Working through substitutions in a minibinder against OHCU decarboxylase

The starting design is a 77-residue helical minibinder that lays its second and third helices against 2-oxo-4-hydroxy-4-carboxy-5-ureidoimidazoline (OHCU) decarboxylase from Alphaproteobacteria. Every structure and outcome here is a model's prediction of the interface, with nothing measured at the bench.

Target sequence: MKIETINNLSVVNFINTFKNIFEKTEFIAVLSEKKRPFNNKKNLIDTFMFQFDNFKHEEKINIIKNHPDLGNKLKINNNLTEMSKKEQKNAGLDNCTEEEYLLFSKMNNEFKLKFDIPFIFAVKGANKTEIINEFKRRSNNDDKKKEFEESMRQVKKIAFFRLDEIIDE

Starting binder: SAIEELRKAIEKAKQSMDDMTFSEMQEAFRQLMEAVMRIEEALDDDDDEEDREELRELYAKVLELFYDAYQRRKKNQ

Predicted starting complex, target first:
Amino acid sequence: MKIETINNLSVVNFINTFKNIFEKTEFIAVLSEKKRPFNNKKNLIDTFMFQFDNFKHEEKINIIKNHPDLGNKLKINNNLTEMSKKEQKNAGLDNCTEEEYLLFSKMNNEFKLKFDIPFIFAVKGANKTEIINEFKRRSNNDDKKKEFEESMRQVKKIAFFRLDEIIDE
Amino acid sequence: SAIEELRKAIEKAKQSMDDMTFSEMQEAFRQLMEAVMRIEEALDDDDDEEDREELRELYAKVLELFYDAYQRRKKNQ
């Protein structure tokens, strides 16, 4: 979709198009809509990132906690947003062996126990091996503040990939 | 009618908005937006212009309600 088309969407259609950029935080689309017109793709993306950055610390934690687990066998086909479902399918997470699903279940549970947030990784362009390696690397981090900052970066990277896919310019 | 049910849901959200957590606000917003979309689909080309205008007014009320609530949260820390 070109920037000119986005600037001319009805308010309803703009919000419906952009409501899932940040997981279960549709309100960011409302805040960003009020900033139309956008000059270009970068300006639109920066606007969405700015809205996220302006949330309070506890609100950012809530947004982080909204993200689904990677490789959850029961949810991949049923309970994810279309964007999350597509992202995990493209990384091969809908086609894991039973041993791989058990590994993901274990790693997700251990990560949440240690850090009190889900593991967040923007999986575009990654394969299962790379995802597992990143999971192990970050699970060994003892600095919770550093992991929170990395999770923030990953949330914004997911949002960037979603926006980049919607916007042609 | 579905429009009257939407109006009642908006008023209920307005009355409880300041007691909602951030997550509850987001869920309430999602539910109201989905109701708007459902009604708009049902109002196809055969419907009265007055009903379409009322739906647009209710939608604007939803957006303003949540925008004002967010501004209050931001201001009140």
């Amino acid at each position: 979709m070109k920037i000119e088309t986005i600037n001319n969407l009805s308010v309803v259609n703009f919000i419906n198009t952009f409501k899932n950029i940040f997981e279960k935080t549709e309100f960011i689309a409302v805040l960003s809509e009020k900033k139309r017109p956008f000059n270009n793709k970068k300006n639109l993306i920066d606007t969405f990132m700015f809205q996220f950055d302006n949330f309070k610390h506890e609100e950012k934690i809530n947004i982080i906690k909204n993200h689904p687990d990677l490789g959850n066998k029961l949810k991949i086909n049923n309970n994810l947003t279309e964007m999350s479902k597509k992202e995990q399918k493209n990384a091969g997470l809908d086609n894991c062996t039973e041993e791989e699903y058990l590994l993901f279940s274990k790693m997700n549970n251990e990560f949440k126990l240690k850090f009190d947030i889900p593991f967040i990784f923007a999986v575009k362009g990654a394969n299962k091996t790379e995802i597992i390696n990143e999971f192990k690397r970050r699970s060994n981090n003892d600095d919770k503040k550093k992991e929170f900052e990395e999770s923030m970066r990953q949330v914004k990277k997911i949002a960037f990939f979603r926006l980049d896919e919607i916007i042609d310019e | 009618s579905a429009i009257e049910e939407l109006r009642k849901a908006i008023e209920k959200a307005k009355q409880s908005m300041d007691d909602m957590t951030f997550s509850e606000m987001q869920e309430a917003f999602r539910q109201l937006m989905e109701a708007v979309m459902r009604i708009e689909e049902a109002l196809d080309d055969d419907d009265d212009e007055e009903d379409r205008e009322e739906l647009r007014e209710l939608y604007a009320k939803v957006l303003e309600l949540f925008y004002d609530a967010y501004q209050r949260r931001k201001k009140n820390q």

Helix 2 runs along the target's Lys24 to Val30 and reaches a patch around its Phe55 and Ile63. Helix 3 covers the target's Val12, Ile15, Phe27 and Leu31. Each round makes substitutions in the binder and is compared with the parent, meaning the best design so far.

Round one combines p.Phe22Pro, p.Tyr70Gln and p.Lys74Phe. Phe22 rests on the target's Thr25, Phe55, Glu59, Asn62 and Ile63, Tyr70 on its Phe27, Leu31 and Phe55, and Lys74 grazes its Lys56. Predicted affinity decreases sharply, and the parent stays. The model cannot place this binder with confidence. Losing both rings beside the target's Phe55 and putting proline in a helix are plausible causes, though they can't be separated.

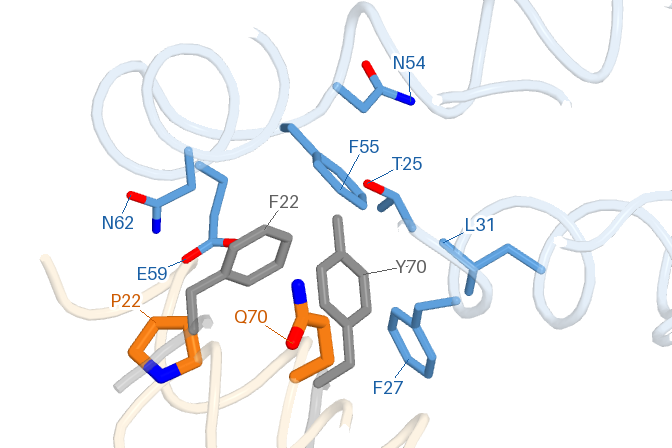
Substitutions p.Tyr70Gln and p.Phe22Pro near target Phe27, Leu31 and Phe55, with old side chains gray, new ones orange and target residues blue. Here and below, any dashes link polar atoms that lie close in one sampled model; a bond that most other predictions lack is treated as absent in the text.

Round two is p.Arg30His, in helix 2. The arginine forms a salt bridge with the target's Glu26 and lies against its Lys24, hydrogen bonding to that backbone. The modelled interaction gets stronger, making this the parent. His30 packs and hydrogen bonds with Glu26, while the binder's Gln26 takes over the Lys24 backbone bond. A compact, mostly neutral ring may suit a spot flanked by both charges.

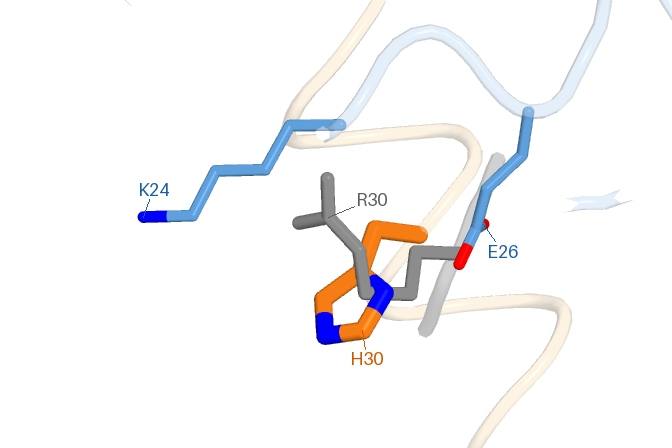
Position 30 with p.Arg30His, beside target Lys24 and Glu26.

Round three, p.Met25Phe, replaces a helix 2 methionine lying on the target's Phe27. It comes out ahead in the prediction and is kept. Phe25 has the same partner, so the gain probably reflects a rigid aromatic ring fitting it better than a flexible chain.

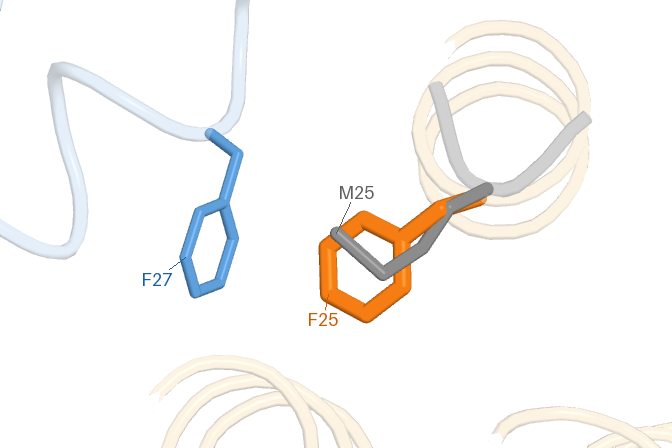
The p.Met25Phe site and target Phe27.

In round four, p.Tyr59Phe removes the hydroxyl from a helix 3 ring that touches the target's Val12. Predicted affinity is about the same, so Tyr59 stays. Phe59 reaches the target's Val11 as well, and the binder's Glu34 pairs with target Lys19, without net benefit. The hydroxyl appears dispensable in this parent.

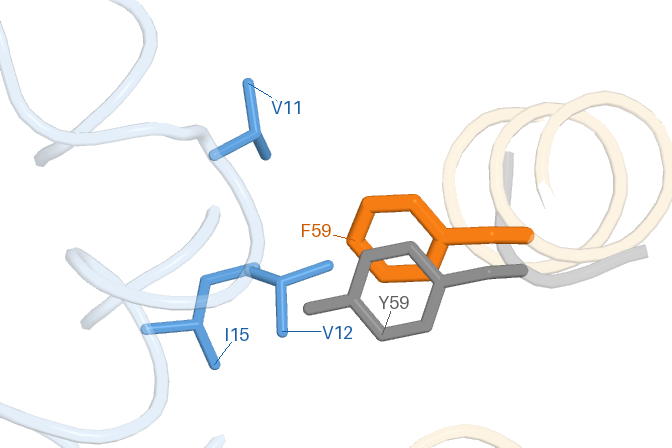
Substitution p.Tyr59Phe beside target Val11, Val12 and Ile15.

Round five brings p.Phe29Asn, p.His30Arg and p.Tyr59Val. Phe29 covers the target's Glu26, Phe27 and Val30, His30 bonds to its Glu26, and Tyr59 sits on its Val12. The modelled interaction gets weaker, and the set is dropped. Val59 touches target Val11 and Val12, but Asn29 and Arg30 hardly reach their partners. Lost packing along helix 2 is a likely cause, consistent with the earlier preference for histidine.

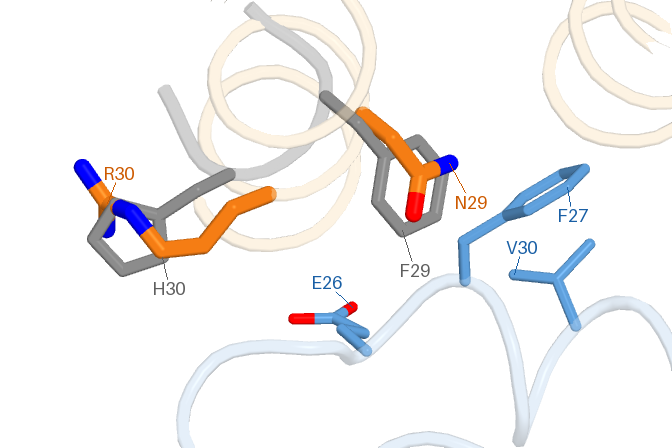
Substitutions p.Phe29Asn and p.His30Arg facing target Glu26, Phe27 and Val30.

Round six pairs p.Gln26Leu with p.Phe29Leu. Gln26 leans on the target's Thr25, and Phe29 still spans its Glu26, Phe27 and Val30. Predicted affinity increases, and both leucines carry forward. Leu26 keeps Thr25, while Leu29 holds Glu26 and Phe27 but releases Val30. The binder's Met33 gains target Lys19 and Glu26, and Tyr59 hydrogen bonds to target Asn16, although Phe22 loses target Asn62. Moderately sized hydrophobic side chains may let the helix settle better, but neither substitution is isolated.

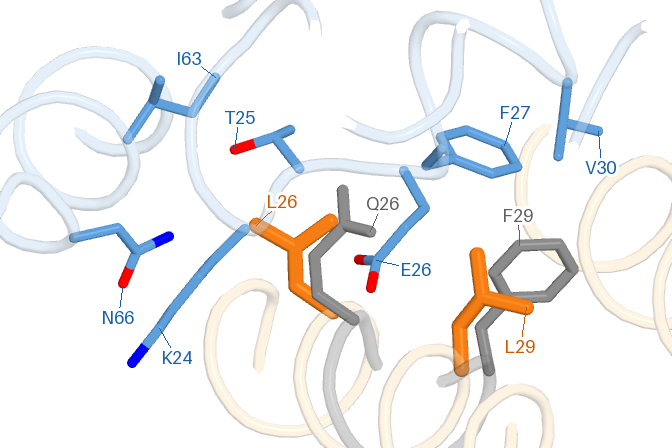
Substitutions p.Gln26Leu and p.Phe29Leu near target Thr25, Glu26, Phe27 and Val30.

Round seven tries p.Leu29Phe and p.Gln77Arg. Leu29 contacts the target's Glu26 and Phe27, and the terminal Gln77 rests against its Lys56. This pair comes out behind in the prediction and is discarded. Phe29 regains target Val30, but Met33 loses its contacts and the binder's Glu64 loses a salt bridge to target Lys34. Arg77 puts positive charge by Lys56, and the binder's Glu34 approaches target Glu26. Repulsion, the bulkier ring or both could be responsible.

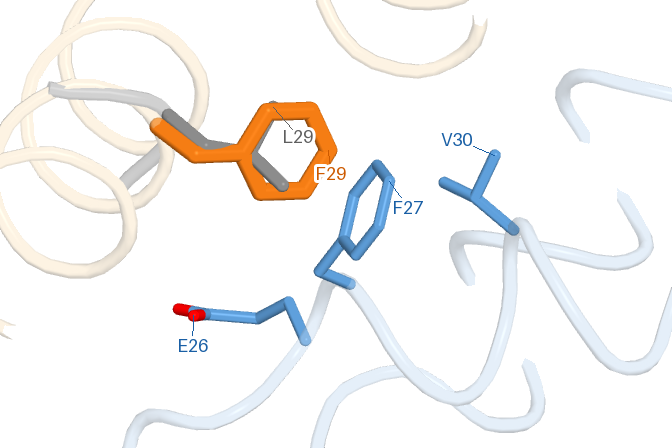
Position 29 with p.Leu29Phe, next to target Glu26, Phe27 and Val30.

Round eight is p.Asp45Ala, at a loop residue with no consistent target contact. The prediction is essentially unchanged, and the parent stands. Alanine makes no lasting contact either, as one would expect away from the interface.

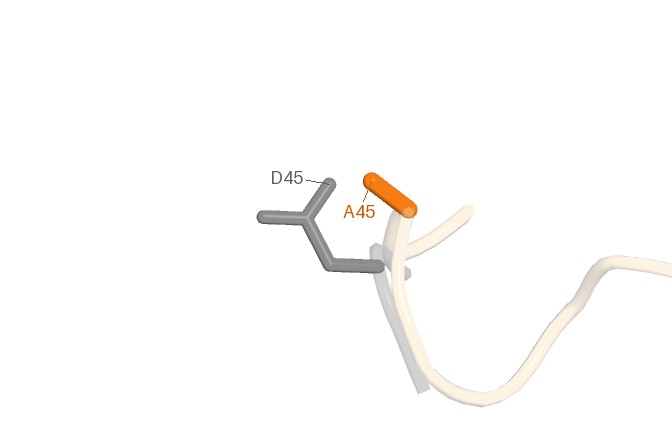
The p.Asp45Ala site, with no target residue close enough to draw.

Round nine combines p.Phe66Val and p.Gln77Ser. Phe66, in helix 3, packs against the target's Phe27, and Gln77 against its Lys56. The modelled interaction gets much weaker, so neither is kept. Val66 still touches Phe27, Ser77 hydrogen bonds to Lys56, and the binder's Arg73 pairs with target Glu59 as the Glu64 salt bridge disappears. Those contacts hardly explain so large a drop. My guess is that a small, branched valine cannot fill the ring's space.

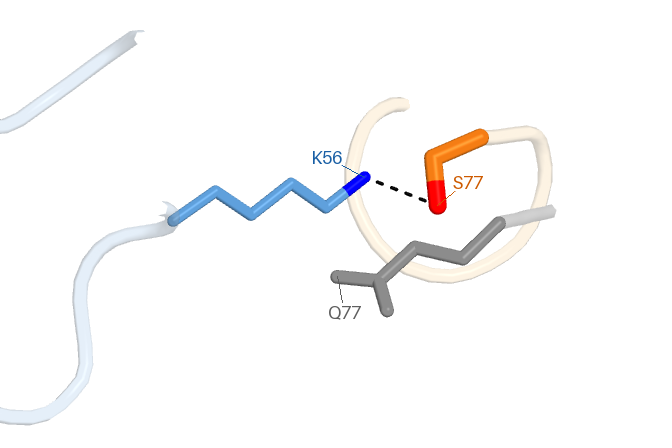
Substitution p.Gln77Ser beside target Lys56.

Round ten introduces p.Ser23Gly, p.Met33Ile and p.Glu64Asp. Ser23 skims the target's Asn62, Met33 lies on its Lys19 and Glu26, and Glu64 pairs with its Lys34. The trio comes out ahead in the prediction and becomes the parent. Gly23 remains marginal, Ile33 keeps only Glu26, and Asp64 gives up the salt bridge. The binder's Phe22 recovers target Asn62 and His30 packs on target Lys24, though Glu34 nears the like-charged target Glu26. Smaller side chains may seat helix 2 more closely, but the contacts give no clear explanation.

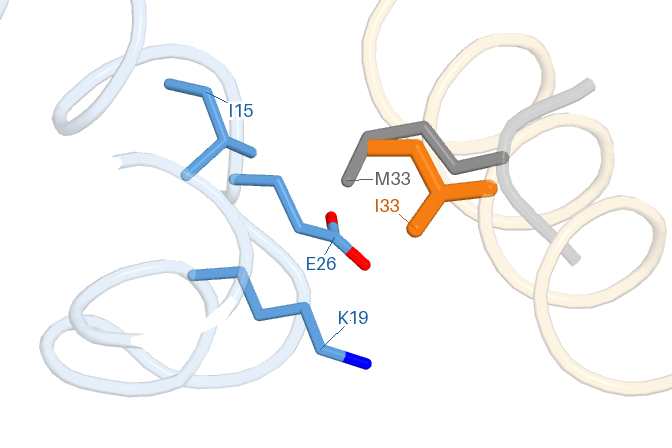
The p.Met33Ile site among target Ile15, Lys19 and Glu26.

Round eleven, p.Tyr70Phe, alters the helix 3 ring lying on the target's Phe27 and Phe55. Predicted affinity holds level, and Tyr70 remains. Phe70 keeps both partners and adds target Leu31, suggesting that this hydrophobic patch has little use for the hydroxyl.

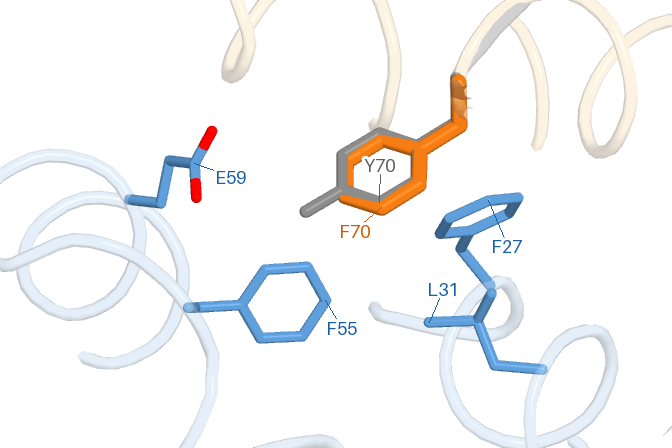
Substitution p.Tyr70Phe near target Phe27, Leu31 and Phe55.

Round twelve makes p.Leu26Ile, where leucine touches the target's Thr25. The modelled interaction is much as before, leaving the parent in place. Ile26 reaches target Phe27 too, and Tyr70 picks up target Leu31. Either isomer seems to supply adequate hydrophobic bulk.

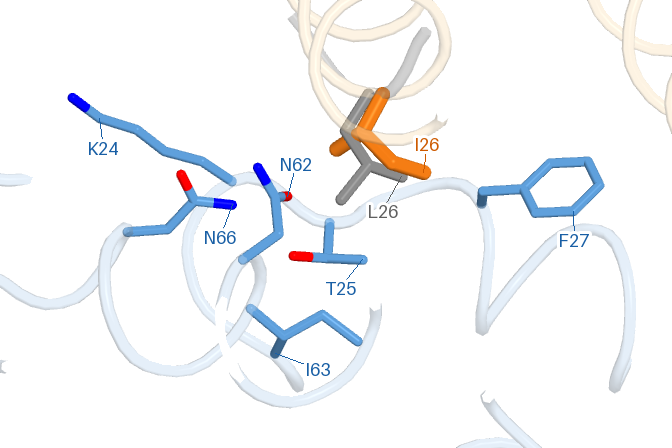
Position 26 with p.Leu26Ile, beside target Thr25 and Phe27.

Round thirteen joins p.Phe22Trp, p.Phe66Ile and p.Tyr70Phe. Phe22 sits among the target's Phe55, Glu59, Asn62 and Ile63, Phe66 on its Phe27, and Tyr70 on its Phe27 and Phe55. The design falls far behind in the prediction and is dropped. No reliable binding arrangement emerges. Since p.Tyr70Phe was neutral alone, suspicion falls on an oversized tryptophan, the missing ring at 66, or both.

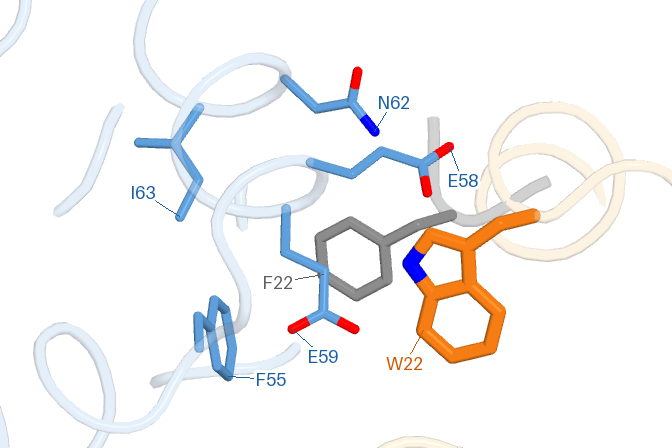
Substitution p.Phe22Trp near target Phe55, Glu59, Asn62 and Ile63.

Round fourteen uses p.Gly23Asn, p.Tyr67Met and p.Gln77Tyr. Gly23 brushes the target's Asn62, Tyr67 in helix 3 covers its Val30, Leu31 and Lys34, and Gln77 now hydrogen bonds to its Lys56. Predicted affinity decreases, so the parent is retained. Asn23 packs against Asn62, Met67 trades Lys34 for target Phe27, and Tyr77 scarcely touches Lys56. New contacts form elsewhere, but the binder's Leu29, His30 and Tyr59 each lose one. The added bulk at 23 or the lost ring at 67 may shift the helices.

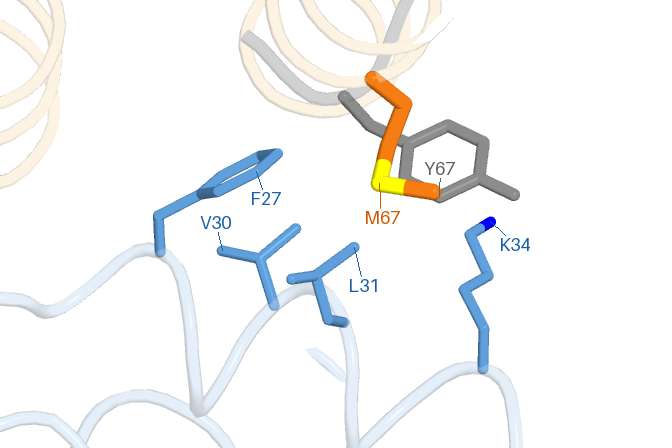
The p.Tyr67Met site facing target Phe27, Val30, Leu31 and Lys34.

Round fifteen combines p.Glu27Gln, p.Phe66Tyr and p.Tyr67Met. The binder's Glu27, in helix 2, forms a salt bridge with target Lys24, Phe66 lies on target Phe27, and Tyr67 on target Val30, Leu31 and Lys34. The modelled interaction gets weaker, and these are also set aside. Gln27 has no stable partner, while Tyr66 and Met67 keep their predecessors' neighbors. The lost charge pair is the visible cost, though a hydroxyl in a hydrophobic site or a flexible methionine could contribute.

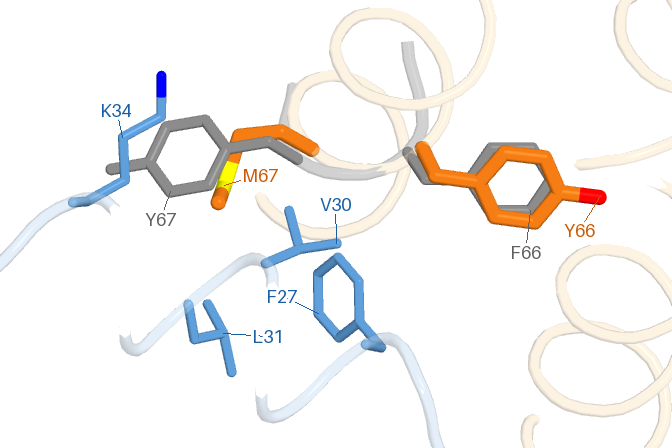
Substitutions p.Tyr67Met and p.Phe66Tyr beside target Phe27, Val30, Leu31 and Lys34.

The best design is therefore the round ten parent, far ahead of the start in the prediction and with a confidently modelled interface. It carries p.Ser23Gly, p.Met25Phe, p.Gln26Leu, p.Phe29Leu, p.Arg30His, p.Met33Ile and p.Glu64Asp.

Final binder: SAIEELRKAIEKAKQSMDDMTFGEFLEALHQLIEAVMRIEEALDDDDDEEDREELRELYAKVLDLFYDAYQRRKKNQ

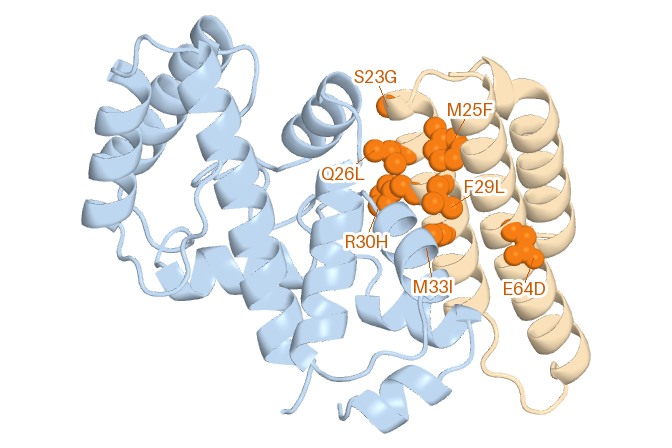
The final complex, with the target pale blue, the binder pale orange and side chains that differ from the start as orange spheres.

For this target, the predictions favor hydrophobic cover around its Phe27 and Phe55, supplied by binder phenylalanines at 22, 25 and 66 and either tyrosine or phenylalanine at 70. They also favor keeping a ring at binder position 59, over target Val12, and Tyr67, over target Val30 and Leu31. Along the target's Lys24 to Phe27 stretch, the preferred binder has leucine or isoleucine at 26, leucine at 29, histidine at 30 and Glu27 paired with target Lys24. Only the preferences at 25 and 30, and the tolerated swaps at 26, 45, 59 and 70, rest on single substitutions.

The predictions argue most strongly against replacing the binder's Phe22 or shrinking its Phe66, since every large loss includes one or both. More tentatively, they disfavor a small polar residue at 29, methionine at 67 and positive charge beside the target's Lys56. Extra contacts alone often leave predicted affinity no higher, so how a side chain fits appears to matter more than how many neighbors it touches.